# Reshaping a minibinder against a DUF302 domain-containing protein

The target was a DUF302 domain-containing protein from a Bacteroidia bacterium.

Target sequence: MFIENNSRFDFDTTVEKIRELVANGGWSLLHVHDIKGIIGNKGYDVLPVTVMEVCKAPLSAKILGSDDDRAISVMMPCRISVYQKGNGDVVIGRMDAASMATGMEGAGAEVMLEAFRQMEEILAPVLV

Starting minibinder: SNMTEEEKQQLFSALFFIMMMAMENKFDDLKAEFKRLQRQGKSEEEIKEYIRNAIKDFFGGFFGDDPFDQEFLEYMVDFYYAMFKILK

Structure prediction before any mutation:
Amino acid sequence: MFIENNSRFDFDTTVEKIRELVANGGWSLLHVHDIKGIIGNKGYDVLPVTVMEVCKAPLSAKILGSDDDRAISVMMPCRISVYQKGNGDVVIGRMDAASMATGMEGAGAEVMLEAFRQMEEILAPVLV
Amino acid sequence: SNMTEEEKQQLFSALFFIMMMAMENKFDDLKAEFKRLQRQGKSEEEIKEYIRNAIKDFFGGFFGDDPFDQEFLEYMVDFYYAMFKILK
């Protein structure tokens, strides 16, 4: 359901490079959530975790423009997780949208596959 | 905290993404049980109650009785329900 790969860089560098690669791939970065900071405000202490929310408006428009496909909005926008493990490894996590699209019918599934292919190409330079 | 509703929903979305990854090894079991209950003609509320109990069982005492935790728990339940409806 999720794909995880180790990053070849430290935590901060990984986040910075992904921000650059997303922009260079023509995607918009909607939000960056410092989960460690957010949960820290509730009194929890966790290792670094950031979630980035990204979209590409033409792909979103194709999904949202059809009553048949608009239910896919529950999984939108695309999310990329970067977190650090206790052993020091930095991990990049995202949905296996290709696997999920196989379980779906219609044009929206094809758009999800295209979004997934573009995102995997964007992330490839950072992955081990 | 004096978060706007929009800020709260954005936080819920990001936090849920992390918790869904933590529950990844339960995903297939949840989906299979969702489909079984659906075939039995269970109502939306009955299915959501199953999902709620499964989330609470997995995360133990993480969810307290305060409004933030209760609203977040319901956000997770609603998300899984909507997601499982669109997956085969």
């Amino acid at each position: 359901m999720f794909i995880e790969n180790n990053s070849r860089f430290d935590f901060d560098t990984t986040v910075e490079k992904i921000r650059e690669l997303v922009a260079n791939g023509g995607w918009s970065l909607l939000h960056v959530h410092d989960i460690k900071g957010i949960i820290g405000n509730k009194g929890y202490d966790v290792l670094p975790v950031t979630v980035m929310e990204v979209c590409k408006a033409p792909l979103s428009a194709k999904i949202l423009g059809s009553d048949d496909d608009r239910a896919i909005s529950v999984m939108m926008p695309c999310r990329i997780s970067v977190y650090q493990k206790g052993n020091g490894d930095v991990v990049i996590g995202r949905m296996d949208a290709a696997s999920m699209a196989t379980g779906m019918e219609g044009a929206g599934a094809e758009v999800m596959l295209e979004a997934f292919r573009q995102m995997e190409e964007i992330l490839a330079p950072v992955l081990v | 905290s004096n978060m706007t509703e929009e800020e709260k929903q954005q936080l819920f979305s990001a936090l849920f993404f992390i918790m869904m990854m933590a529950m990844e090894n339960k995903f297939d079991d949840l989906k299979a049980e969702f489909k079984r209950l659906q075939r039995q003609g269970k109502s939306e509320e009955e299915i959501k109650e199953y999902i709620r109990n499964a989330i609470k069982d997995f995360f133990g005492g993480f969810f307290g009785d305060d409004p933030f935790d209760q609203e977040f728990l319901e956000y997770m339940v609603d998300f899984y329900y909507a997601m499982f409806k669109i997956l085969k």

Every structure and outcome here came from computational prediction, not from measurement in a lab.

## Trial 1: Gln10Glu + Lys88Arg

Gln10, in the binder's first helix, rested against target His31. Lys88, at the binder's tail, formed a salt bridge with target Glu105 and a backbone hydrogen bond with Gly103.

The pair was predicted to be neutral, so the starting sequence remained the working design. Glu10 added a hydrogen bond to His31, while Arg88 kept both of lysine's bonds and also bonded to the target backbone at Thr102 and Met104. Such bonds may gain little when water can satisfy the same groups.

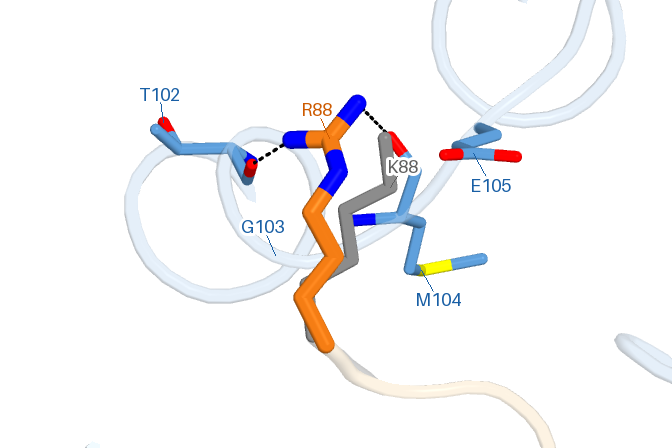
Lys88Arg beside target Thr102, Gly103, Met104 and Glu105, with the old side chain in gray, the new one in orange and target residues in blue. Here and below, any dashes link polar atoms that lie close in one sampled model; the description keeps to bonds found in a majority of the models.

## Trial 2: Phe17Ala + Met23Leu + Lys85Arg

Phe17, in the binder's first helix, lay across the target's strands at Phe2, Val51, Arg79 and Ser81. Binder Met23 and Lys85 had no consistent partner on the target.

Predicted binding was weaker, and the swaps were dropped. The binder could no longer be placed reliably. Losing the large ring was the likeliest cause, since only Phe17 had been steadily engaged, but it was not changed alone.

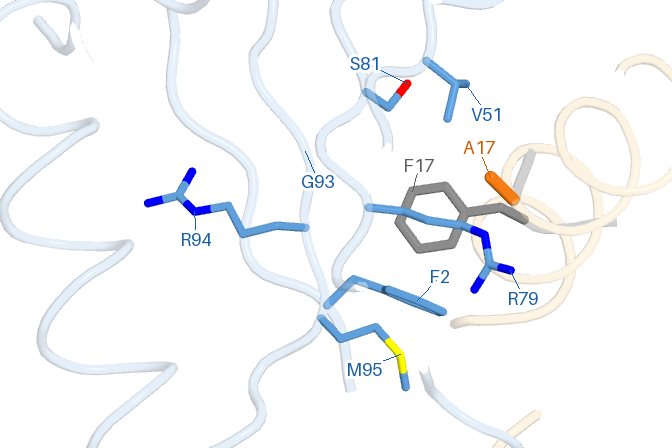
Phe17Ala with target residues including Phe2, Val51, Arg79 and Ser81.

## Trial 3: Ala14Leu + Ile18Gln

These binder residues sat a turn apart on the first helix, Ala14 against target His33 and Val51, and Ile18 against Val49 and Val51.

The variant came out behind in the prediction and was set aside. Its position on the target was uncertain. Leucine may have been too bulky for the spot, or polar glutamine poorly suited to the oily valines, or both.

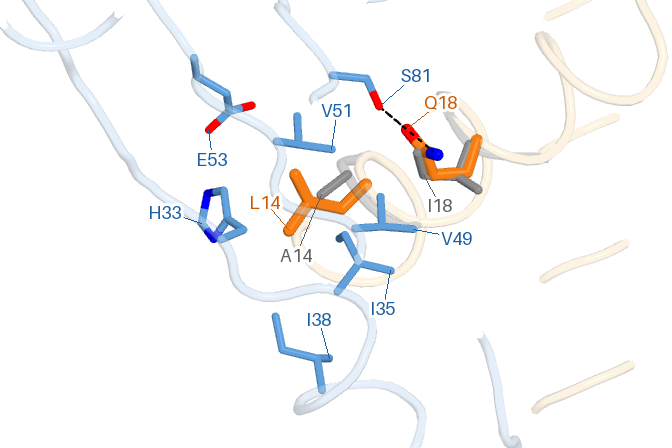
Ala14Leu + Ile18Gln near target His33, Ile35, Val49 and Val51.

## Trial 4: Phe27Ile + Leu87Glu

Phe27, farther along the binder's first helix, touched target Met1. Leu87, in the binder's tail, nestled against target Met100 and Met104.

Together the swaps were expected to hurt, and neither was kept. No trustworthy arrangement of the complex emerged. A charge among methionines would plausibly pay a price for shedding water, though losing the ring at position 27 could also have mattered.

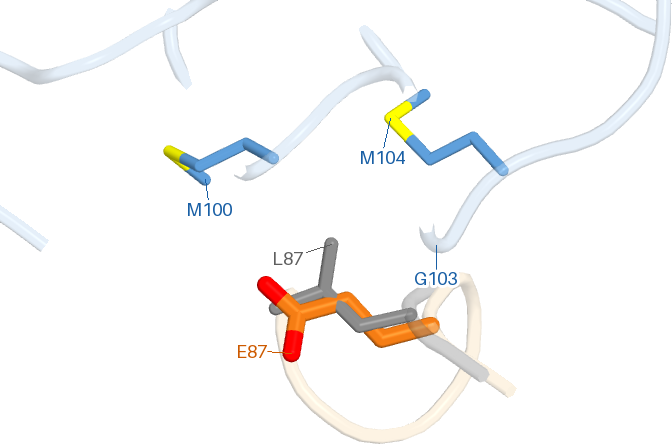
Leu87Glu beside target Met100, Gly103 and Met104.

## Trial 5: Phe17Trp + Phe68Glu

Binder Phe17 covered target Phe2, Val51, Arg79 and Ser81, whereas Phe68, in the binder's third helix, only grazed target Lys42.

This combination was predicted to be deleterious, leaving the working design unchanged. The modelled placement was too doubtful to reveal new contacts. Tryptophan may not have fitted the space that phenylalanine occupied, but its effect could not be separated from that of Glu68.

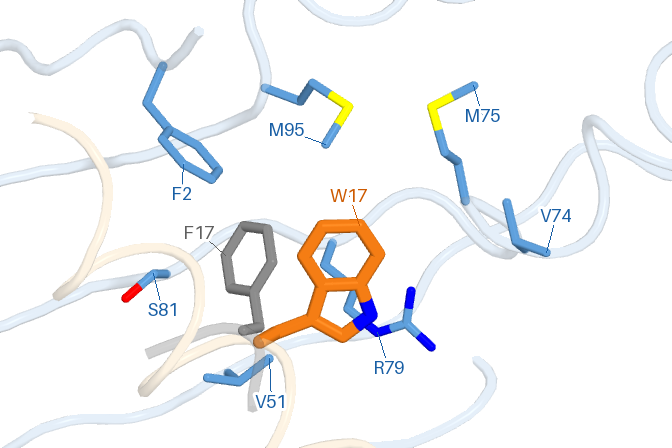
Phe17Trp among target residues including Phe2, Val51, Arg79 and Met95.

## Trial 6: Ala14Gly

This swap removed just the methyl group with which binder Ala14 pressed against target His33 and Val51.

Predicted binding was stronger, and Gly14 entered the working design. Glycine only brushed target His33, Ile35, Val51 and Glu53, but binder Gln10 and Ser13 gained backbone hydrogen bonds with target His33 and Arg79, respectively. Binder Phe79 also reached target Met75. Glycine usually destabilizes a helix, yet here its small size probably let the helix settle closer to the target's strands.

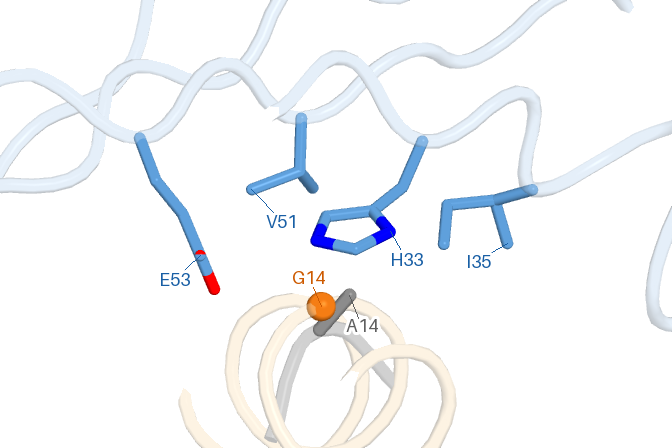
Ala14Gly facing target His33, Ile35, Val51 and Glu53.

## Trial 7: Leu11Met + Gly61Asp

Leu11, in the binder's first helix, leaned on Ile38 in a target helix. Gly61, in a binder loop, lay at the edge of target Tyr44.

The pair came out ahead in the prediction, and both swaps were carried forward. Met11 still met Ile38, and Asp61 only skimmed Tyr44. The recently gained Gln10 bond to target His33 and Phe79 contact with target Met75 disappeared. The contacts did not explain the improvement.

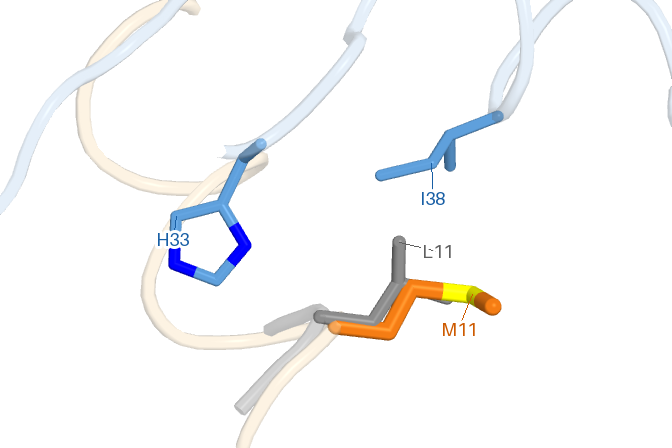
Leu11Met next to target His33 and Ile38.

## Trial 8: Phe27Met + Phe62Ile

Binder Phe27 lay against target Met1, while Phe62, in a binder loop, rested on target Lys42 and Tyr44.

Replacing both rings was expected to hurt, so the working design stood. Met27 stayed with Met1, and binder Leu15 picked up target Ile35, but Ile62 retained only a faint touch on Tyr44. A short, branched side chain may have been unable to span the surface that the flat ring covered, although Met27 could have shared the blame.

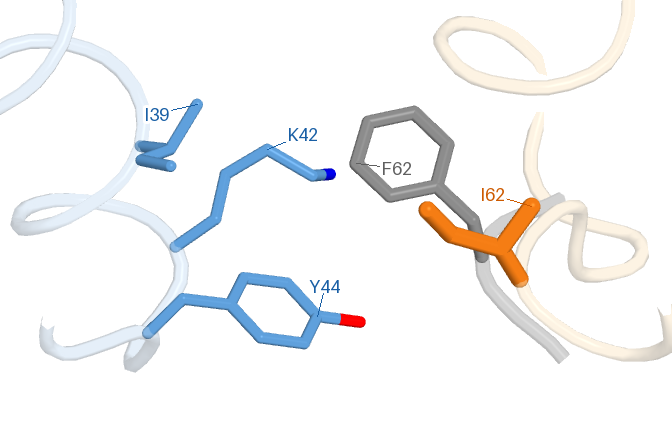
Phe62Ile alongside target Ile39, Lys42 and Tyr44.

## Trial 9: Phe17Ala + Phe27Trp

In the working design, Phe17 reached target Met95 as well as Phe2, Val51, Arg79 and Ser81. Binder Phe27 still touched target Met1.

Predicted binding was far weaker, and the variant was discarded. Ala17 held on to Val51 alone, and binder Glu24 lost its hydrogen bond to the backbone of target Phe2. Trp27 kept Met1 and extended to target Met100. The gap left at position 17 was the most plausible cause, in line with trial 2, though the bulky tryptophan might also have disturbed its neighbors.

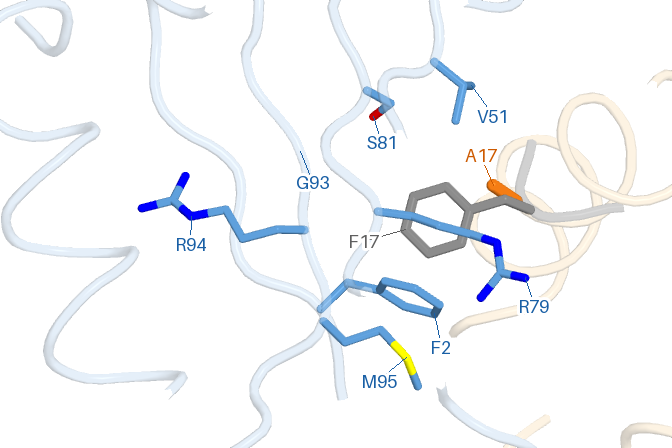
Phe17Ala with target residues including Phe2, Val51, Arg79, Ser81 and Met95.

## Trial 10: Met21Arg + Phe79Gln

Met21, in the binder's first helix, contacted target Phe2, Glu4 and Gly93. Phe79, in its third helix, sat on target Val74.

The swaps were predicted to be beneficial and joined the working design. Arg21 stayed against Phe2 and formed a salt bridge with Glu4, while Gln79 hydrogen-bonded to the backbone of Val74. Binder Met83 traded target Met100 for Val74. Arginine seemed well matched, offering a hydrocarbon stem to the ring and a positive tip to the acid, but either swap could have supplied the gain.

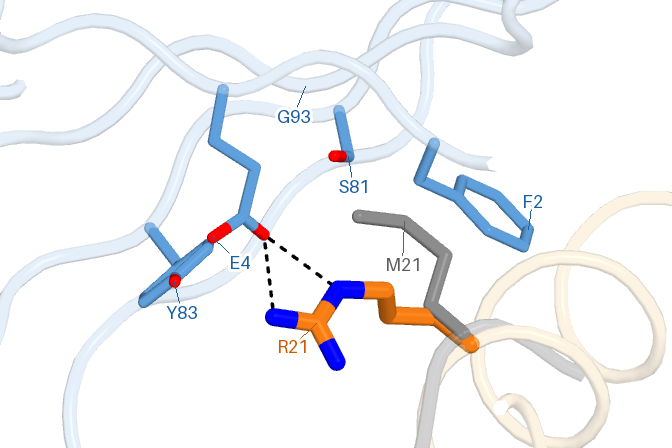
Met21Arg near target Phe2, Glu4, Ser81, Tyr83 and Gly93.

## Trial 11: Glu24Gln + Phe27Leu

Both binder residues faced the start of the target chain. Glu24 touched Met1 and Phe2 and hydrogen-bonded to the Phe2 backbone, while Phe27 leaned on Met1.

The variant came out far behind in the prediction and was not kept. It had no dependable position on the target. Losing the charge, the ring or both might have loosened this end of the first helix, but the size of the drop went unexplained.

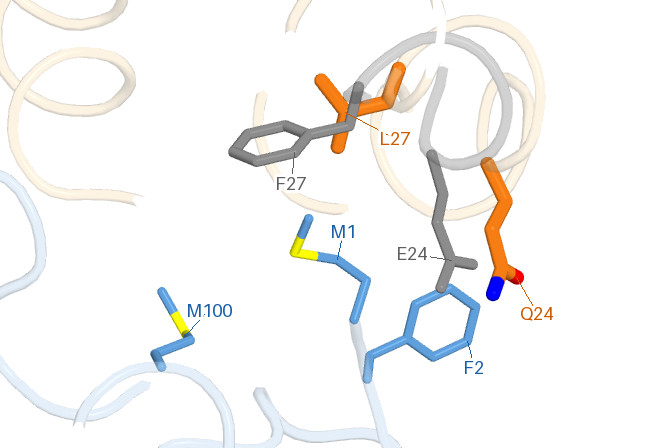
Glu24Gln + Phe27Leu beside target Met1, Phe2 and Met100.

## Trial 12: Phe27Tyr + Glu71Gln + Leu87Phe

Binder Phe27 touched target Met1, and Glu71, in the binder's third helix, made no lasting contact. In the tail, Leu87 now lay against target Met75 and Met100.

This set was expected to help, and all three swaps were adopted. Tyr27 kept Met1, and Gln71 remained unengaged. Phe87 retained leucine's partners and added target Met104 and Met112. Binder Met83 gained target Met75 as Ile86 lost it, Gln79 settled against target Val74, and Ser13 recovered its backbone bond with target Arg79.

Flexible, sulfur-bearing methionines fit well around aromatic rings, which made Phe87 the likeliest contributor, although it was not tested alone.

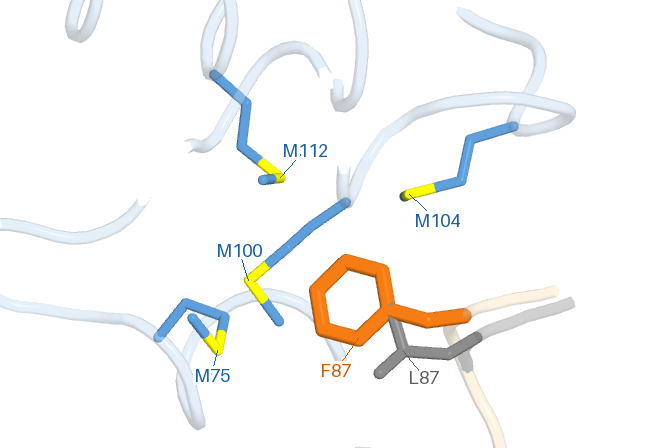
Leu87Phe among target Met75, Met100, Met104 and Met112.

## Trial 13: Met3Tyr

Met3, in the loop at the start of the binder, had no regular contact with the target.

Predicted binding was essentially unchanged, and methionine stayed. Tyr3 made only glancing contact with target Asn41, probably burying too little surface to matter.

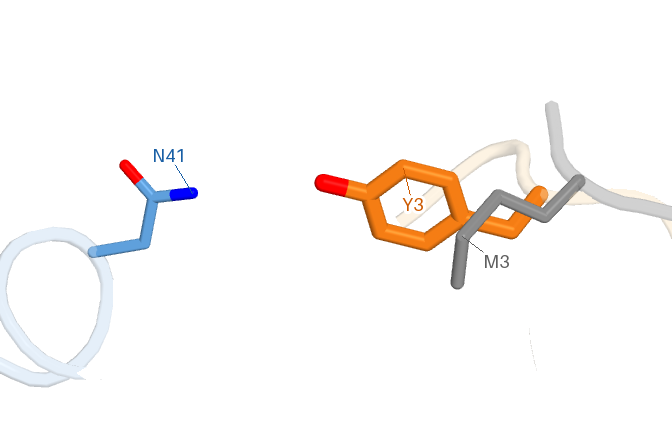
Met3Tyr near target Asn41.

## Trial 14: Glu24Lys

This swap reversed the charge of binder Glu24, which lay against target Met1 and Phe2 and bonded to the Phe2 backbone.

It was predicted to be neutral and was not carried forward. Lys24 still touched Phe2 but lost Met1 and the hydrogen bond, while binder Arg21 fitted more closely against target Glu4. Neither the negative charge nor the bond appeared essential. That shifted suspicion for trial 11 toward Phe27Leu or the particular combination.

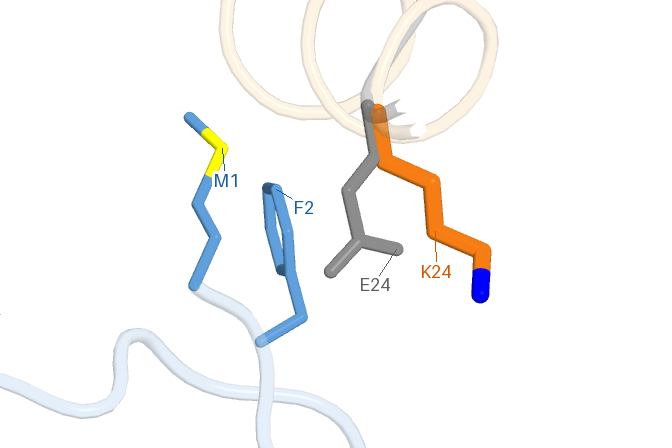
Glu24Lys next to target Met1 and Phe2.

## Trial 15: Phe12Ile + Gln40Glu

Phe12 and Gln40 both belonged to the binder's first helix, and neither consistently touched the target.

The pair was predicted to be deleterious and was dropped. The new residues also stayed clear of the target, and binder Leu15 gained a contact with target Ile38. Nothing in these contacts accounted for the loss; an effect on the binder's own fold was one possibility.

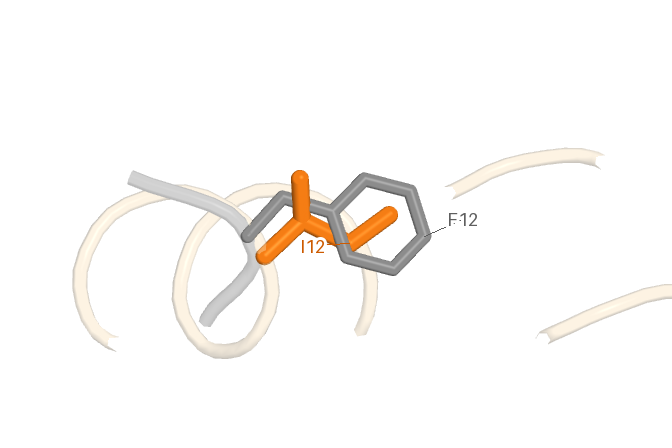
Phe12Ile on the binder, with no target residue near enough to be drawn.

## Trial 16: Gly14Ala + Ile18Leu + Phe87Leu

Binder Gly14 skimmed target His33, Ile35, Val51 and Glu53, while Ile18 contacted target Ile35, Val49 and Val51. Binder Phe87 sat among target Met75, Met100, Met104 and Met112.

Predicted binding was much weaker, so the working design was retained. Leu18 kept isoleucine's partners, Ala14 again pressed on His33 and Val51, and Leu87 reached only Met104. Despite some new contacts elsewhere, binder Ser13 lost its backbone bond with target Arg79, and Phe62 lost target Ile39 and a backbone bond with Lys42. Crowding at position 14 and poorer filling at 87 would fit trials 6 and 12, though Leu18 could have contributed.

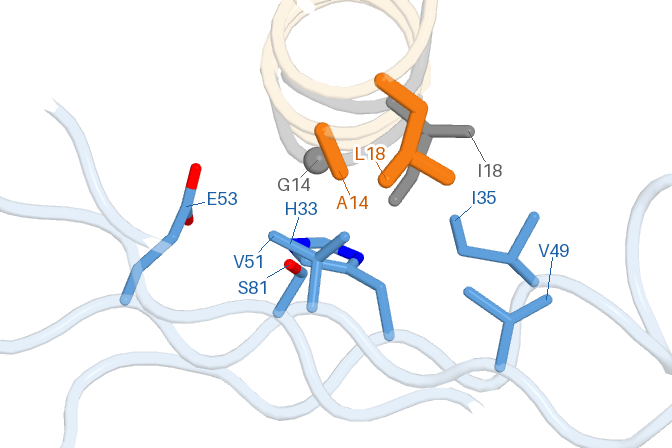
Gly14Ala + Ile18Leu facing target His33, Ile35, Val49 and Val51.

## Trial 17: Phe17His + Arg21Asn

Binder Phe17 spanned target Phe2, Val51, Arg79, Ser81, Arg94 and Met95. Binder Arg21 lay along Phe2 and paired with target Glu4.

The variant came out behind in the prediction and was set aside. His17 kept only Phe2, Val51 and Arg79, and Asn21 replaced the salt bridge with a hydrogen bond. Binder Ser13 again lost its backbone bond with Arg79. The smaller, more polar ring, the missing charge pair or both probably caused the decline.

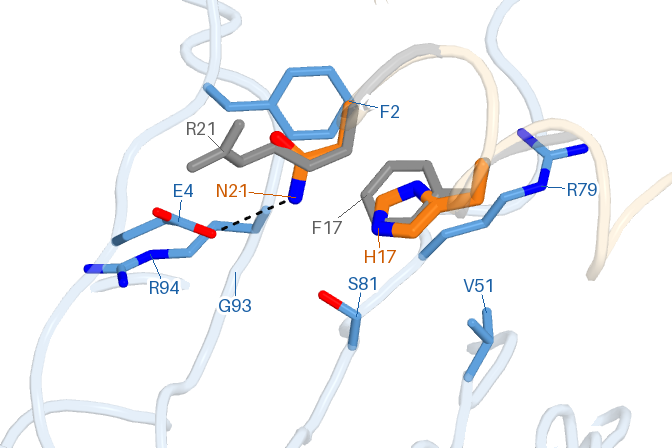
Phe17His + Arg21Asn with target residues including Phe2, Glu4, Val51 and Arg79.

## The final design

The best design was the one from trial 12, carrying Leu11Met + Ala14Gly + Met21Arg + Phe27Tyr + Gly61Asp + Glu71Gln + Phe79Gln + Leu87Phe. Its predicted binding was far stronger than that of the start, and its interface was modelled with confidence.

Final sequence: SNMTEEEKQQMFSGLFFIMMRAMENKYDDLKAEFKRLQRQGKSEEEIKEYIRNAIKDFFGDFFGDDPFDQQFLEYMVDQYYAMFKIFK

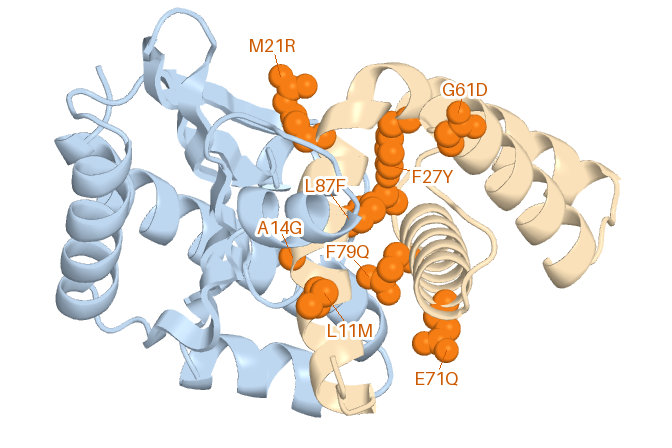
The whole final complex, with the target in pale blue, the binder in pale orange and side chains that differ from the start as orange spheres.

## What this target wants from a binder

The predictions favored a first helix lying close to the target's strands. Glycine at binder position 14 was the only gain isolated by a single swap. Around it, Ser13 bonded to target Glu53 and Arg79, Phe17 covered the patch around target Phe2 and Val51, and hydrophobic Met11 and Ile18 met target Ile38 and the strand valines, respectively.

With less certainty, because the swaps came in groups, they favored arginine at binder position 21 opposite target Glu4, glutamine at 79 beside Val74, and tyrosine or phenylalanine at 27 against Met1. Phenylalanine also seemed suited to position 62, against target Lys42 and Tyr44, and to 87, in the methionine cluster.

The predictions argued against adding bulk at 14, replacing Phe17 or Phe62, and placing a polar side chain at 18 or an acid at 87. Extra hydrogen bonds at 10 and 88, a ring at 3 and a reversed charge at 24 brought no predicted gain.